Q: The target is the tail protein: MATYFEDLTKAFDTALVTFGTDNDIKVALENIDAPTSTDTPYLASYMLLSDTEQADLFWTEQRAGVYQVDINVGSALGSAPINRLADKLNVTFAAGNCFSRNEICAEVQSVSLGPLIVENGWAKRPLSINFIAFTARIR
The starting minibinder is: SPKQHHRNTRNIINLLKRLGLLSEKQANELLEGAAARALVNEGKIPPGGEAERIMKKFKDKVEELAPEVTRKMEEHEKKRQ

Here is the predicted structure of the unmutated complex.
Amino acid sequence: MATYFEDLTKAFDTALVTFGTDNDIKVALENIDAPTSTDTPYLASYMLLSDTEQADLFWTEQRAGVYQVDINVGSALGSAPINRLADKLNVTFAAGNCFSRNEICAEVQSVSLGPLIVENGWAKRPLSINFIAFTARIR
Amino acid sequence: SPKQHHRNTRNIINLLKRLGLLSEKQANELLEGAAARALVNEGKIPPGGEAERIMKKFKDKVEELAPEVTRKMEEHEKKRQ
């Protein structure tokens, strides 16, 4: 059944939404409904995928990808609020952590924090969460 | 890297166990063989007869289990339809 991309995306999205609730910060999945006021910090998510390759056991498949979380705050606040959020995200999405949904298991390989970008009153740093996902589907 | 390859193998075995596609006994047998294979791949067992025996034993176990696991994966896929 073809719910692979939905399940993979939701495995990470669920964790990010939970993070947002726990830390009282707005989450805009795929940047949908992002705040327009710089008074409202927010996290935006994106998923980038590589090609599928056959894993080494039982015709299982694996796929590498990046779950990107952009950390957005009003630029007048400087980088410290961004860096504090990045530190907390680095715990939730630490290397070795697994995220699962249905027949998908994804393991975080590494986390990297990108450069500070300041535009239109916003300060942003992209946080790249590199993962490898495995599936029990023969195809 | 050998360590990443081993983590990938363990993740696959544990996923298949979680979904009921491997029994606990089968998963444990594969995990034991994978651990020994990891020692070979990491260079902790010198090249020679013992390393060759470990690699062959793991390969043989995977081939032994493959028909049943494949059948169960196909049945699992049909149940989702």
């Amino acid at each position: 059944m073809a719910t692979y991309f939905e399940d993979l995306t939701k495995a990470f999205d669920t964790a990010l939404v939970t993070f947002g609730t726990d830390n009282d910060i707005k989450v805009a999945l795929e940047n949908i409904d992002a705040p327009t006021s710089t008074d409202t910090p927010y996290l935006a998510s994106y998923m980038l995928l590589s090609d599928t390759e056959q894993a080494d056991l039982f015709w299982t498949e694996q796929r590498a990808g990046v779950y990107q979380v952009d950390i957005n705050v009003g630029s007048a606040l400087g980088s410290a609020p961004i860096n504090r959020l990045a530190d907390k995200l680095n715990v939730t999405f630490a290397a070795g952590n697994c995220f699962s949904r249905n027949e998908i298991c994804a393991e975080v390989q590494s986390v990297s924090l990108g450069p500070l970008i300041v535009e239109n009153g916003w300060a942003k740093r992209p946080l790249s969460i590199n993962f490898i996902a495995f599936t029990a589907r023969i195809r | 890297s050998p360590k990443q390859h081993h983590r990938n193998t363990r993740n696959i075995i544990n996923l298949l166990k979680r979904l009921g596609l491997l029994s606990e006994k089968q998963a444990n047998e594969l995990l034991e063989g994978a651990a020994a294979r990891a020692l070979v791949n990491e260079g902790k067992i010198p090249p020679g007869g013992e390393a060759e025996r470990i690699m062959k034993k793991f390969k043989d176990k995977v081939e032994e289990l493959a028909p049943e696991v494949t059948r169960k994966m196909e049945e699992h896929e049909k149940k989702r339809q």

A: All structures and effects on binding described here are computed predictions, not laboratory measurements.

Q: The binder's Asn8, in helix 1, rests against the target's Phe134. Is N8R likely to harm binding?

A: Yes, it is likely harmful. The binder can no longer be placed reliably, perhaps because a long, charged arginine fits poorly beside that ring. The starting design remains the baseline.

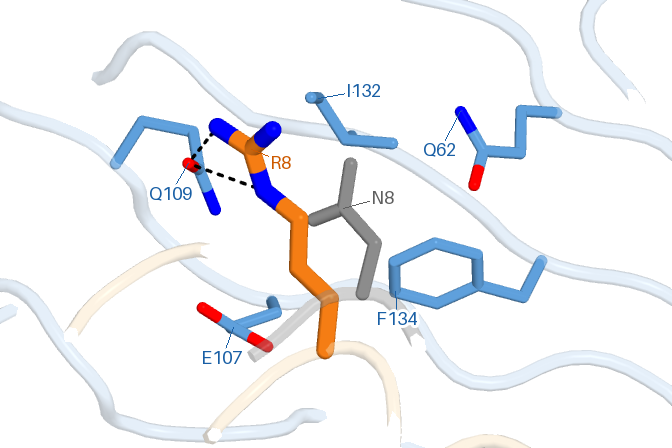
N8R, with the old side chain in gray, the new one in orange and target residues, including Glu107 and Phe134, in blue. Dashes in these pictures mark polar contacts in a single prediction; the text goes by what most predictions agree on, which may be fewer bonds.

Q: Binder Arg7 grazes target Glu107 and Gln109. Can you tell me whether R7E damages the interface?

A: Yes, binding likely suffers, so Arg7 stays. The variant's position is uncertain, but the reversed charge plausibly repels Glu107.

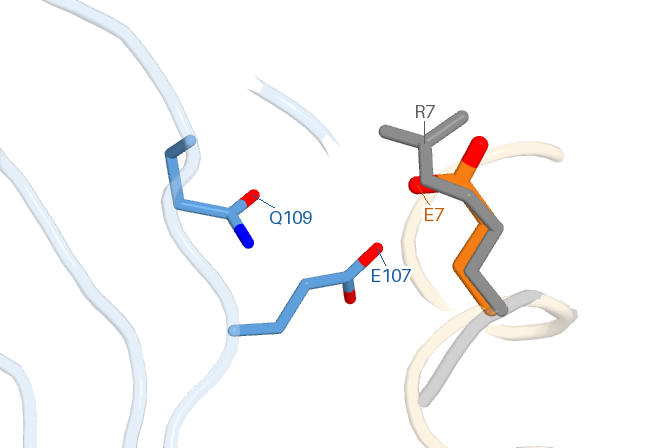
R7E beside target Glu107 and Gln109.

Q: Leu16, also in binder helix 1, lies against target Phe58 and Thr60. What do you predict for complex formation with L16Y?

A: It is predicted to be favoured, and this becomes the baseline. Tyrosine keeps the Phe58 contact, reaches target Ala136 and hydrogen-bonds to Thr60, while binder Leu22 also settles against Phe58. A ring tipped with a hydroxyl seems to suit this partly polar site.

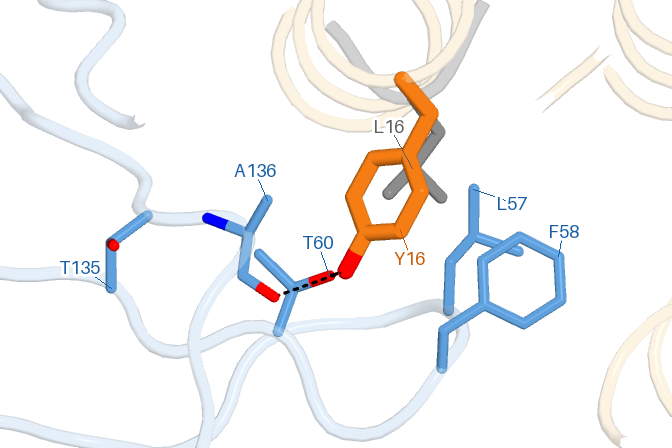
L16Y among target Phe58, Thr60 and Ala136.

Q: Binder Asn11 hydrogen-bonds to target Glu107 and touches Phe134, while binder Leu15 covers target Cys105, Phe134 and Thr135. Is N11G+L15V tighter or looser than the baseline?

A: It is predicted to be much looser, and no dependable complex emerges. Glycine removes a side chain, valine shortens one, and both favour helices less, though their effects cannot be separated.

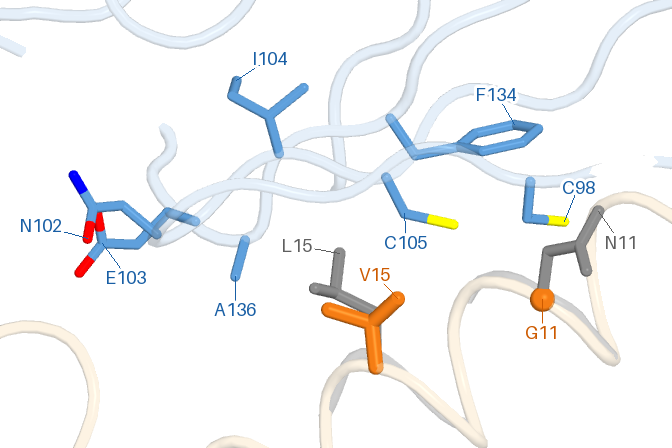
N11G+L15V laid onto the baseline's pose, near target Cys105 and Phe134.

Q: Binder Ile12 nestles among target Leu57, Thr60 and Phe134, and binder Arg18 hydrogen-bonds to the target backbone at Asn102 and Ile104. Does I12S+R18L strengthen the binder's hold?

A: No, predicted binding gets far weaker, with no clear docking position. Serine is probably too small and polar for that hydrophobic patch, and leucine's side chain cannot donate hydrogen bonds. Either loss could dominate.

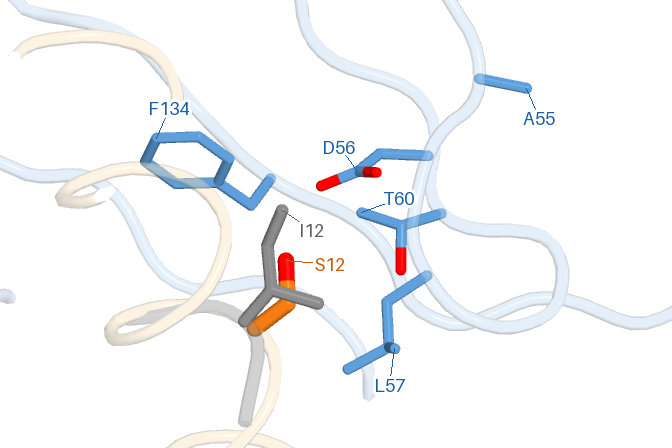
I12S amid target Leu57, Thr60 and Phe134.

Q: H5N+R18P replaces the same arginine along with binder His5, which brushes target Asp56. Is it likely to be harmful?

A: Yes, likely very harmful. The complex is too uncertain to read contacts from. Proline is the natural suspect, since it removes arginine's hydrogen bonds and can disrupt helix 1, but H5N may contribute.

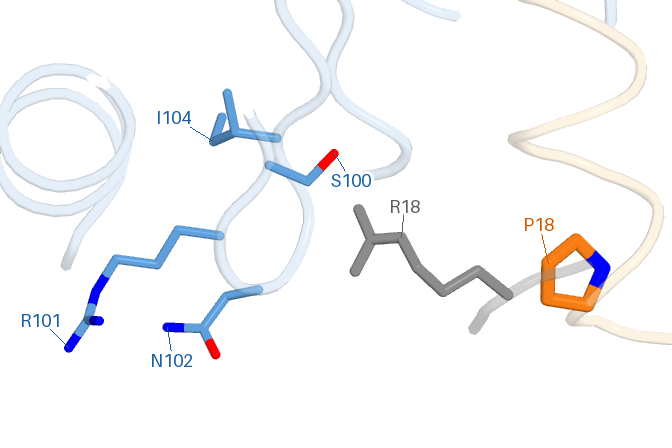
R18P superimposed on the baseline's pose, near target Asn102 and Ile104.

Q: Binder Tyr16 contacts target Phe58 and Ala136 and hydrogen-bonds to Thr60. Does Y16N damage the interface?

A: Yes, binding likely suffers. Asparagine only skims Phe58 and Thr60, suggesting that polarity is not enough without the ring's reach and surface.

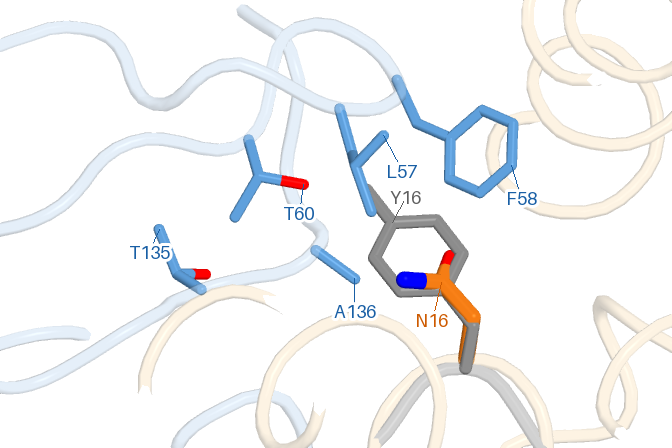
Y16N facing target Phe58, Thr60 and Ala136.

Q: L15I+Y16Q changes that tyrosine and the binder leucine lying over target Cys105, Phe134 and Thr135. How should complex formation respond?

A: It is predicted to be strongly disfavoured, so the L16Y design remains the baseline. No reliable arrangement appears. Glutamine lacks the ring, and isoleucine's branching near the backbone may fit poorly, but neither can be blamed alone.

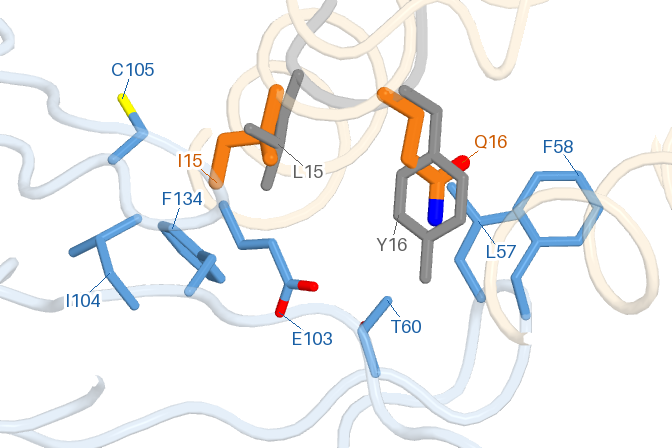
L15I+Y16Q with target Phe58, Thr60, Cys105 and Phe134.

Q: Gln4, early in binder helix 1, hydrogen-bonds to target Gln109. Is Q4Y tighter or looser?

A: Tighter, by prediction, and it is carried forward. Tyrosine makes only glancing contact with Gln109, while binder Thr9 now meets target Leu57 and binder Ile12 meets target Asp56. The helix may settle differently, but the tyrosine's own contacts do not explain the gain.

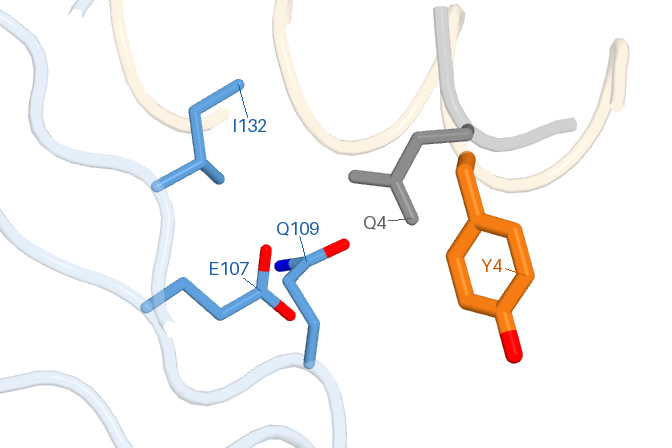
Q4Y near target Glu107, Gln109 and Ile132.

Q: Leu21, in a binder loop, just reaches target Ala136, and Thr70, in binder helix 3, has no lasting target contact. Does L21F+T70K strengthen binding?

A: Yes, it is predicted to, and both join the baseline. Phe21 rests on Ala136 and Lys70 on target Trp59. Binder Val69 and Met73 also meet Trp59, and binder Tyr16 hydrogen-bonds to its backbone. Binder Thr9 and Ile12 lose their recent contacts, and Thr9 its hydrogen bond to target Asp56. Better coverage of Trp59 and Ala136 probably outweighs this, though neither mutation can claim the credit alone.

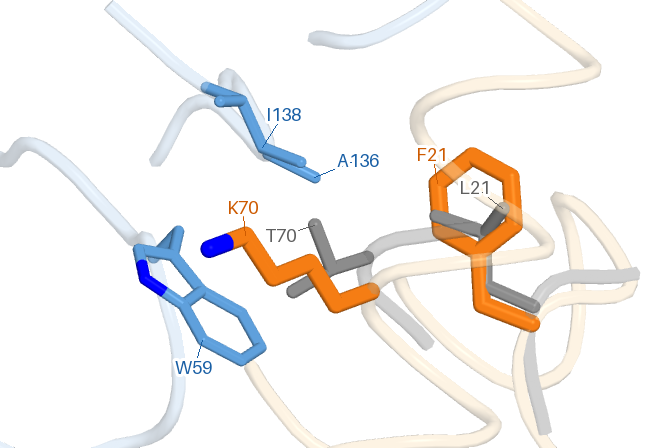
L21F+T70K with target Trp59, Ala136 and Ile138.

Q: With binder Lys70 lying against target Trp59, is K70V likely to be harmful?

A: Yes, likely very harmful. Valine still touches Trp59 and binder Glu74 gains contact with target Ile138, but binder Tyr16 and Val69 lose their links to Trp59. Lysine's long chain and positive charge may suit the aromatic ring better than a short, branched group.

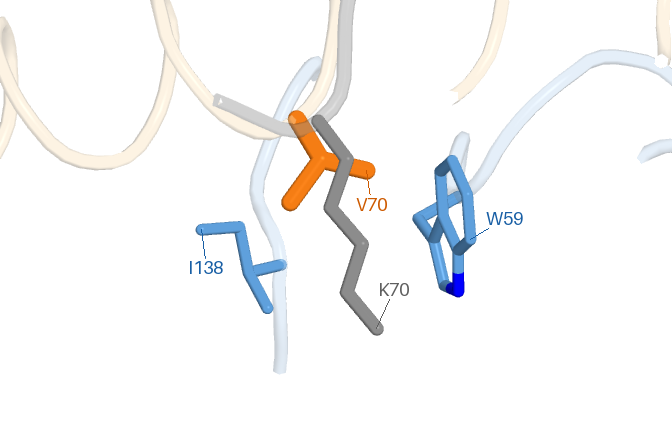
K70V beside target Trp59 and Ile138.

Q: The binder's own Phe58, in helix 3, leans on target Leu57. Can you tell me whether F58A damages the interface?

A: Yes, binding likely suffers badly. Alanine makes no persistent contact with the target. Removing the ring probably uncovers Leu57 and may also loosen the binder's fold.

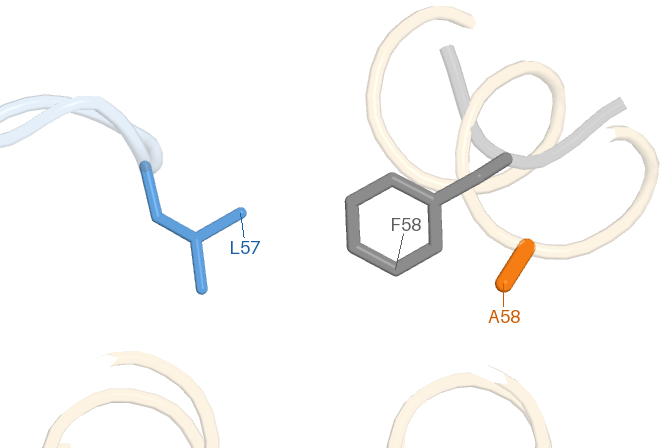
The binder's F58A opposite target Leu57.

Q: Binder Tyr16 engages target Phe58, Trp59, Thr60 and Ala136. Binder Arg80 hydrogen-bonds to target Thr3 and lies against Glu103 in a salt bridge. What is the outlook for complex formation with Y16V+R80Q?

A: It is predicted to be strongly disfavoured. Valine retains only Phe58, and glutamine offers just a hydrogen bond to Glu103. Binder Leu22 and Val69 lose target Phe58 and Trp59 respectively, although binder Thr9 regains its bond to target Asp56. Both the missing ring and the missing charge may matter.

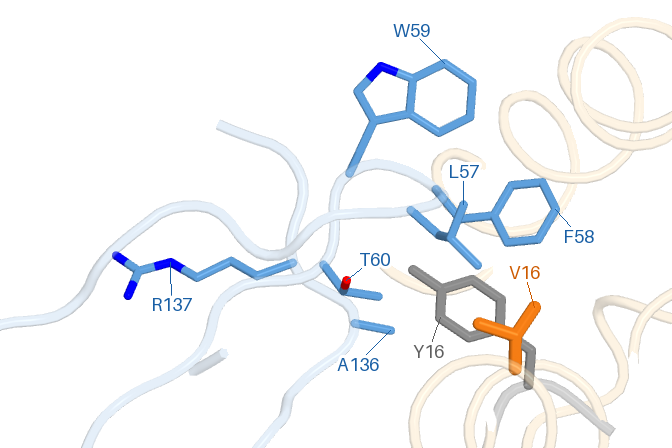
Y16V among target Phe58, Trp59, Thr60 and Ala136.

Q: Binder His5 lightly touches target Asp56, while Lys59 in binder helix 3 has no regular target partner. Is H5Q+K59R tighter or looser?

A: Neither; predicted affinity roughly matches the baseline, which is kept. Gln5 still just brushes Asp56 and Arg59 finds no steady partner, as might be expected of mild changes at the periphery.

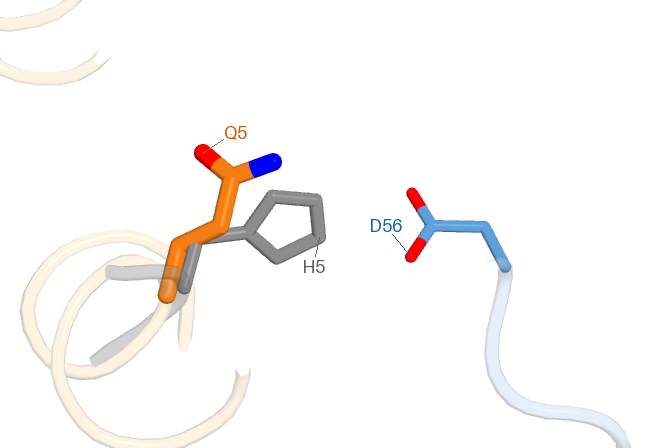
H5Q next to target Asp56.

Q: Y16H+K70M alters the binder tyrosine bonded to target Trp59 and Thr60, and the lysine resting on Trp59. Does it strengthen the hold?

A: No, modelled binding gets far weaker. Histidine keeps contact with target Phe58 and Ala136, but bonds to the Phe58 backbone in place of tyrosine's partners. Methionine touches target Trp59 and Ile138. Packing survives, so the lost hydroxyl, the lost charge or both may be responsible.

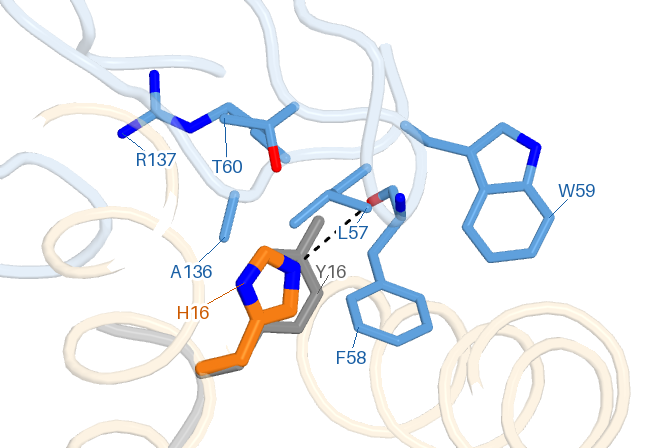
Y16H with target Phe58, Trp59, Thr60 and Ala136.

Q: Binder Leu19 and Arg80 both contact target Glu103, and Arg80 also bonds to target Thr3. Is L19D+R80E likely to harm binding?

A: Yes, likely severely, and the baseline stands. The binder's placement becomes unreliable. Putting acidic side chains around Glu103 probably turns attraction into repulsion.

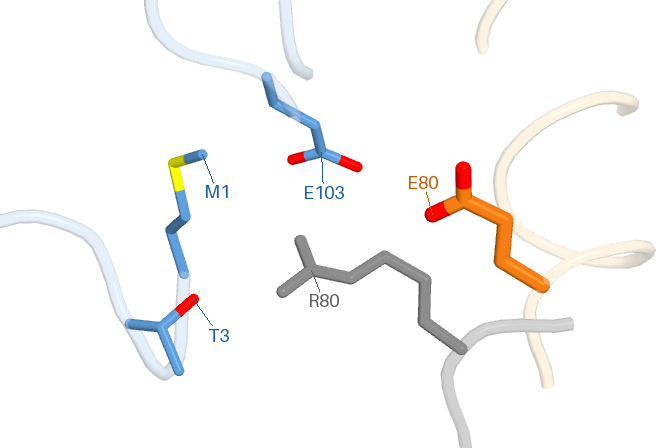
R80E near target Met1, Thr3 and Glu103.

Q: Binder Tyr4 grazes target Gln109, and Glu77 in binder helix 3 hardly reaches target Met1. Does Y4Q+E77W damage the interface?

A: No, it likely benefits binding, and it becomes the baseline. The restored Gln4 hydrogen-bonds to Gln109 again, and Trp77 spreads over target Met1 and Glu103. Replacing an acid near Glu103 with a broad ring plausibly helps, especially as Tyr4 outperforms Gln4 in the earlier comparison, but E77W is not assessed alone.

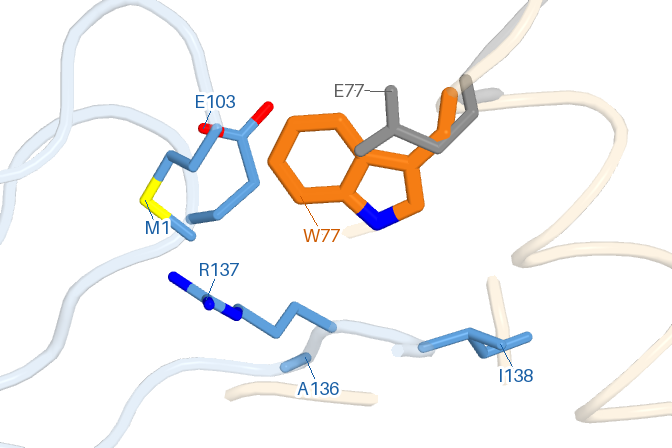
E77W beside target Met1 and Glu103.

Q: Met73, in binder helix 3, spans target Trp59, Ala136, Arg137 and Ile138. What do you predict for M73S?

A: Complex formation is predicted to be strongly disfavoured. Serine keeps only Ile138, and binder Tyr16 and Val69 lose their links to Trp59. Binder Arg37 gains a salt bridge to target Asp56, and binder Ala66 meets target Phe58, but these apparently cannot replace methionine's long, nonpolar chain.

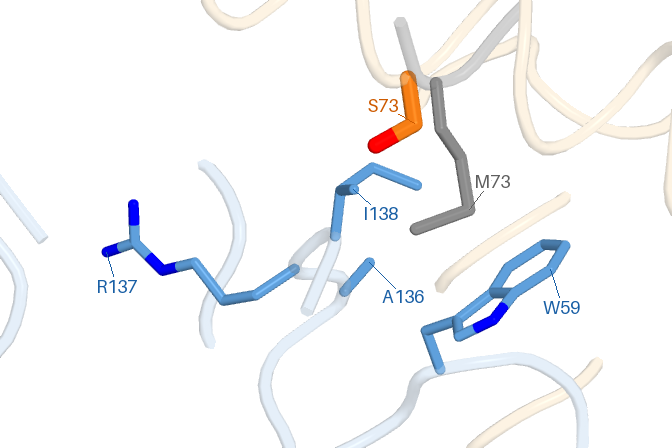
M73S amid target Trp59, Ala136, Arg137 and Ile138.

Q: Leu19, in binder helix 1, sits against target Glu103. Is L19I tighter or looser than the baseline?

A: It is expected to be looser, so leucine stays. Isoleucine only skims target Asn102, Glu103 and Ala136, although binder Leu15 gains contact with Glu103 and binder Phe58 with target Leu57. Leucine and isoleucine are equal in size, so shape probably matters here.

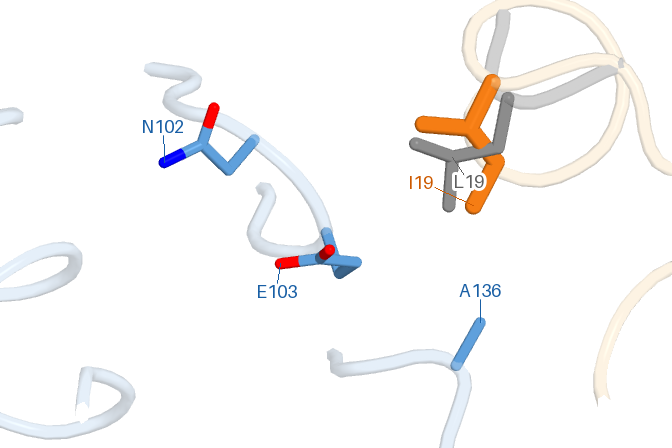
L19I near target Asn102, Glu103 and Ala136.

Q: Which design comes out best overall?

A: The one carrying L16Y+L21F+T70K+E77W, predicted to bind far better than the start: SPKQHHRNTRNIINLYKRLGFLSEKQANELLEGAAARALVNEGKIPPGGEAERIMKKFKDKVEELAPEVKRKMEEHWKKRQ

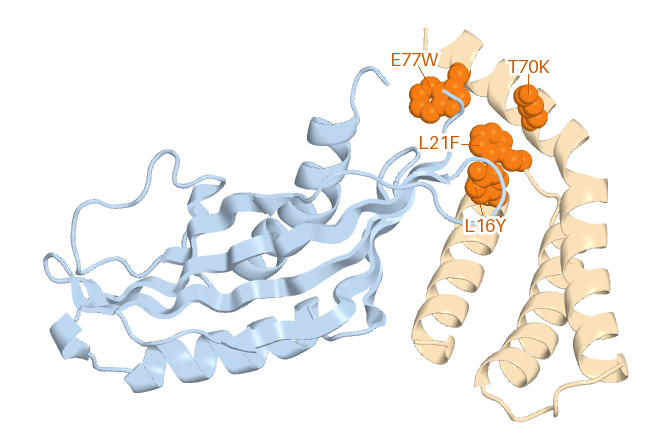
The whole final complex, with the target in pale blue, the binder in pale orange and side chains that differ from the start as orange spheres.

Q: What does this target want from a binder?

A: The predictions favour hydrophobic cover for the target's Leu57 to Trp59 loop and its Phe134 to Ile138 stretch. Binder helix 1 supplies Ile12, Leu15 and Tyr16, which combines a ring with hydrogen bonds to target Thr60 and the Trp59 backbone. In helix 3, the long chains of Lys70 and Met73 are preferred against that tryptophan. The binder's Phe58 is worth keeping too, although its target contact comes and goes. Binder Phe21 and Trp77 add aromatic surface, each as part of a favourable pair of mutations.

Around this core, the predictions favour binder Arg7 and Arg80 facing target Glu107 and Glu103, leucine at binder position 19, and hydrogen bonds from binder Asn11 and Arg18. The evidence for positions 11, 15, 12, 18 and 80 comes only from paired mutations. The modelled results argue against acids near those glutamates, shrinking the core side chains, arginine at position 8, and probably glycine or proline within helix 1.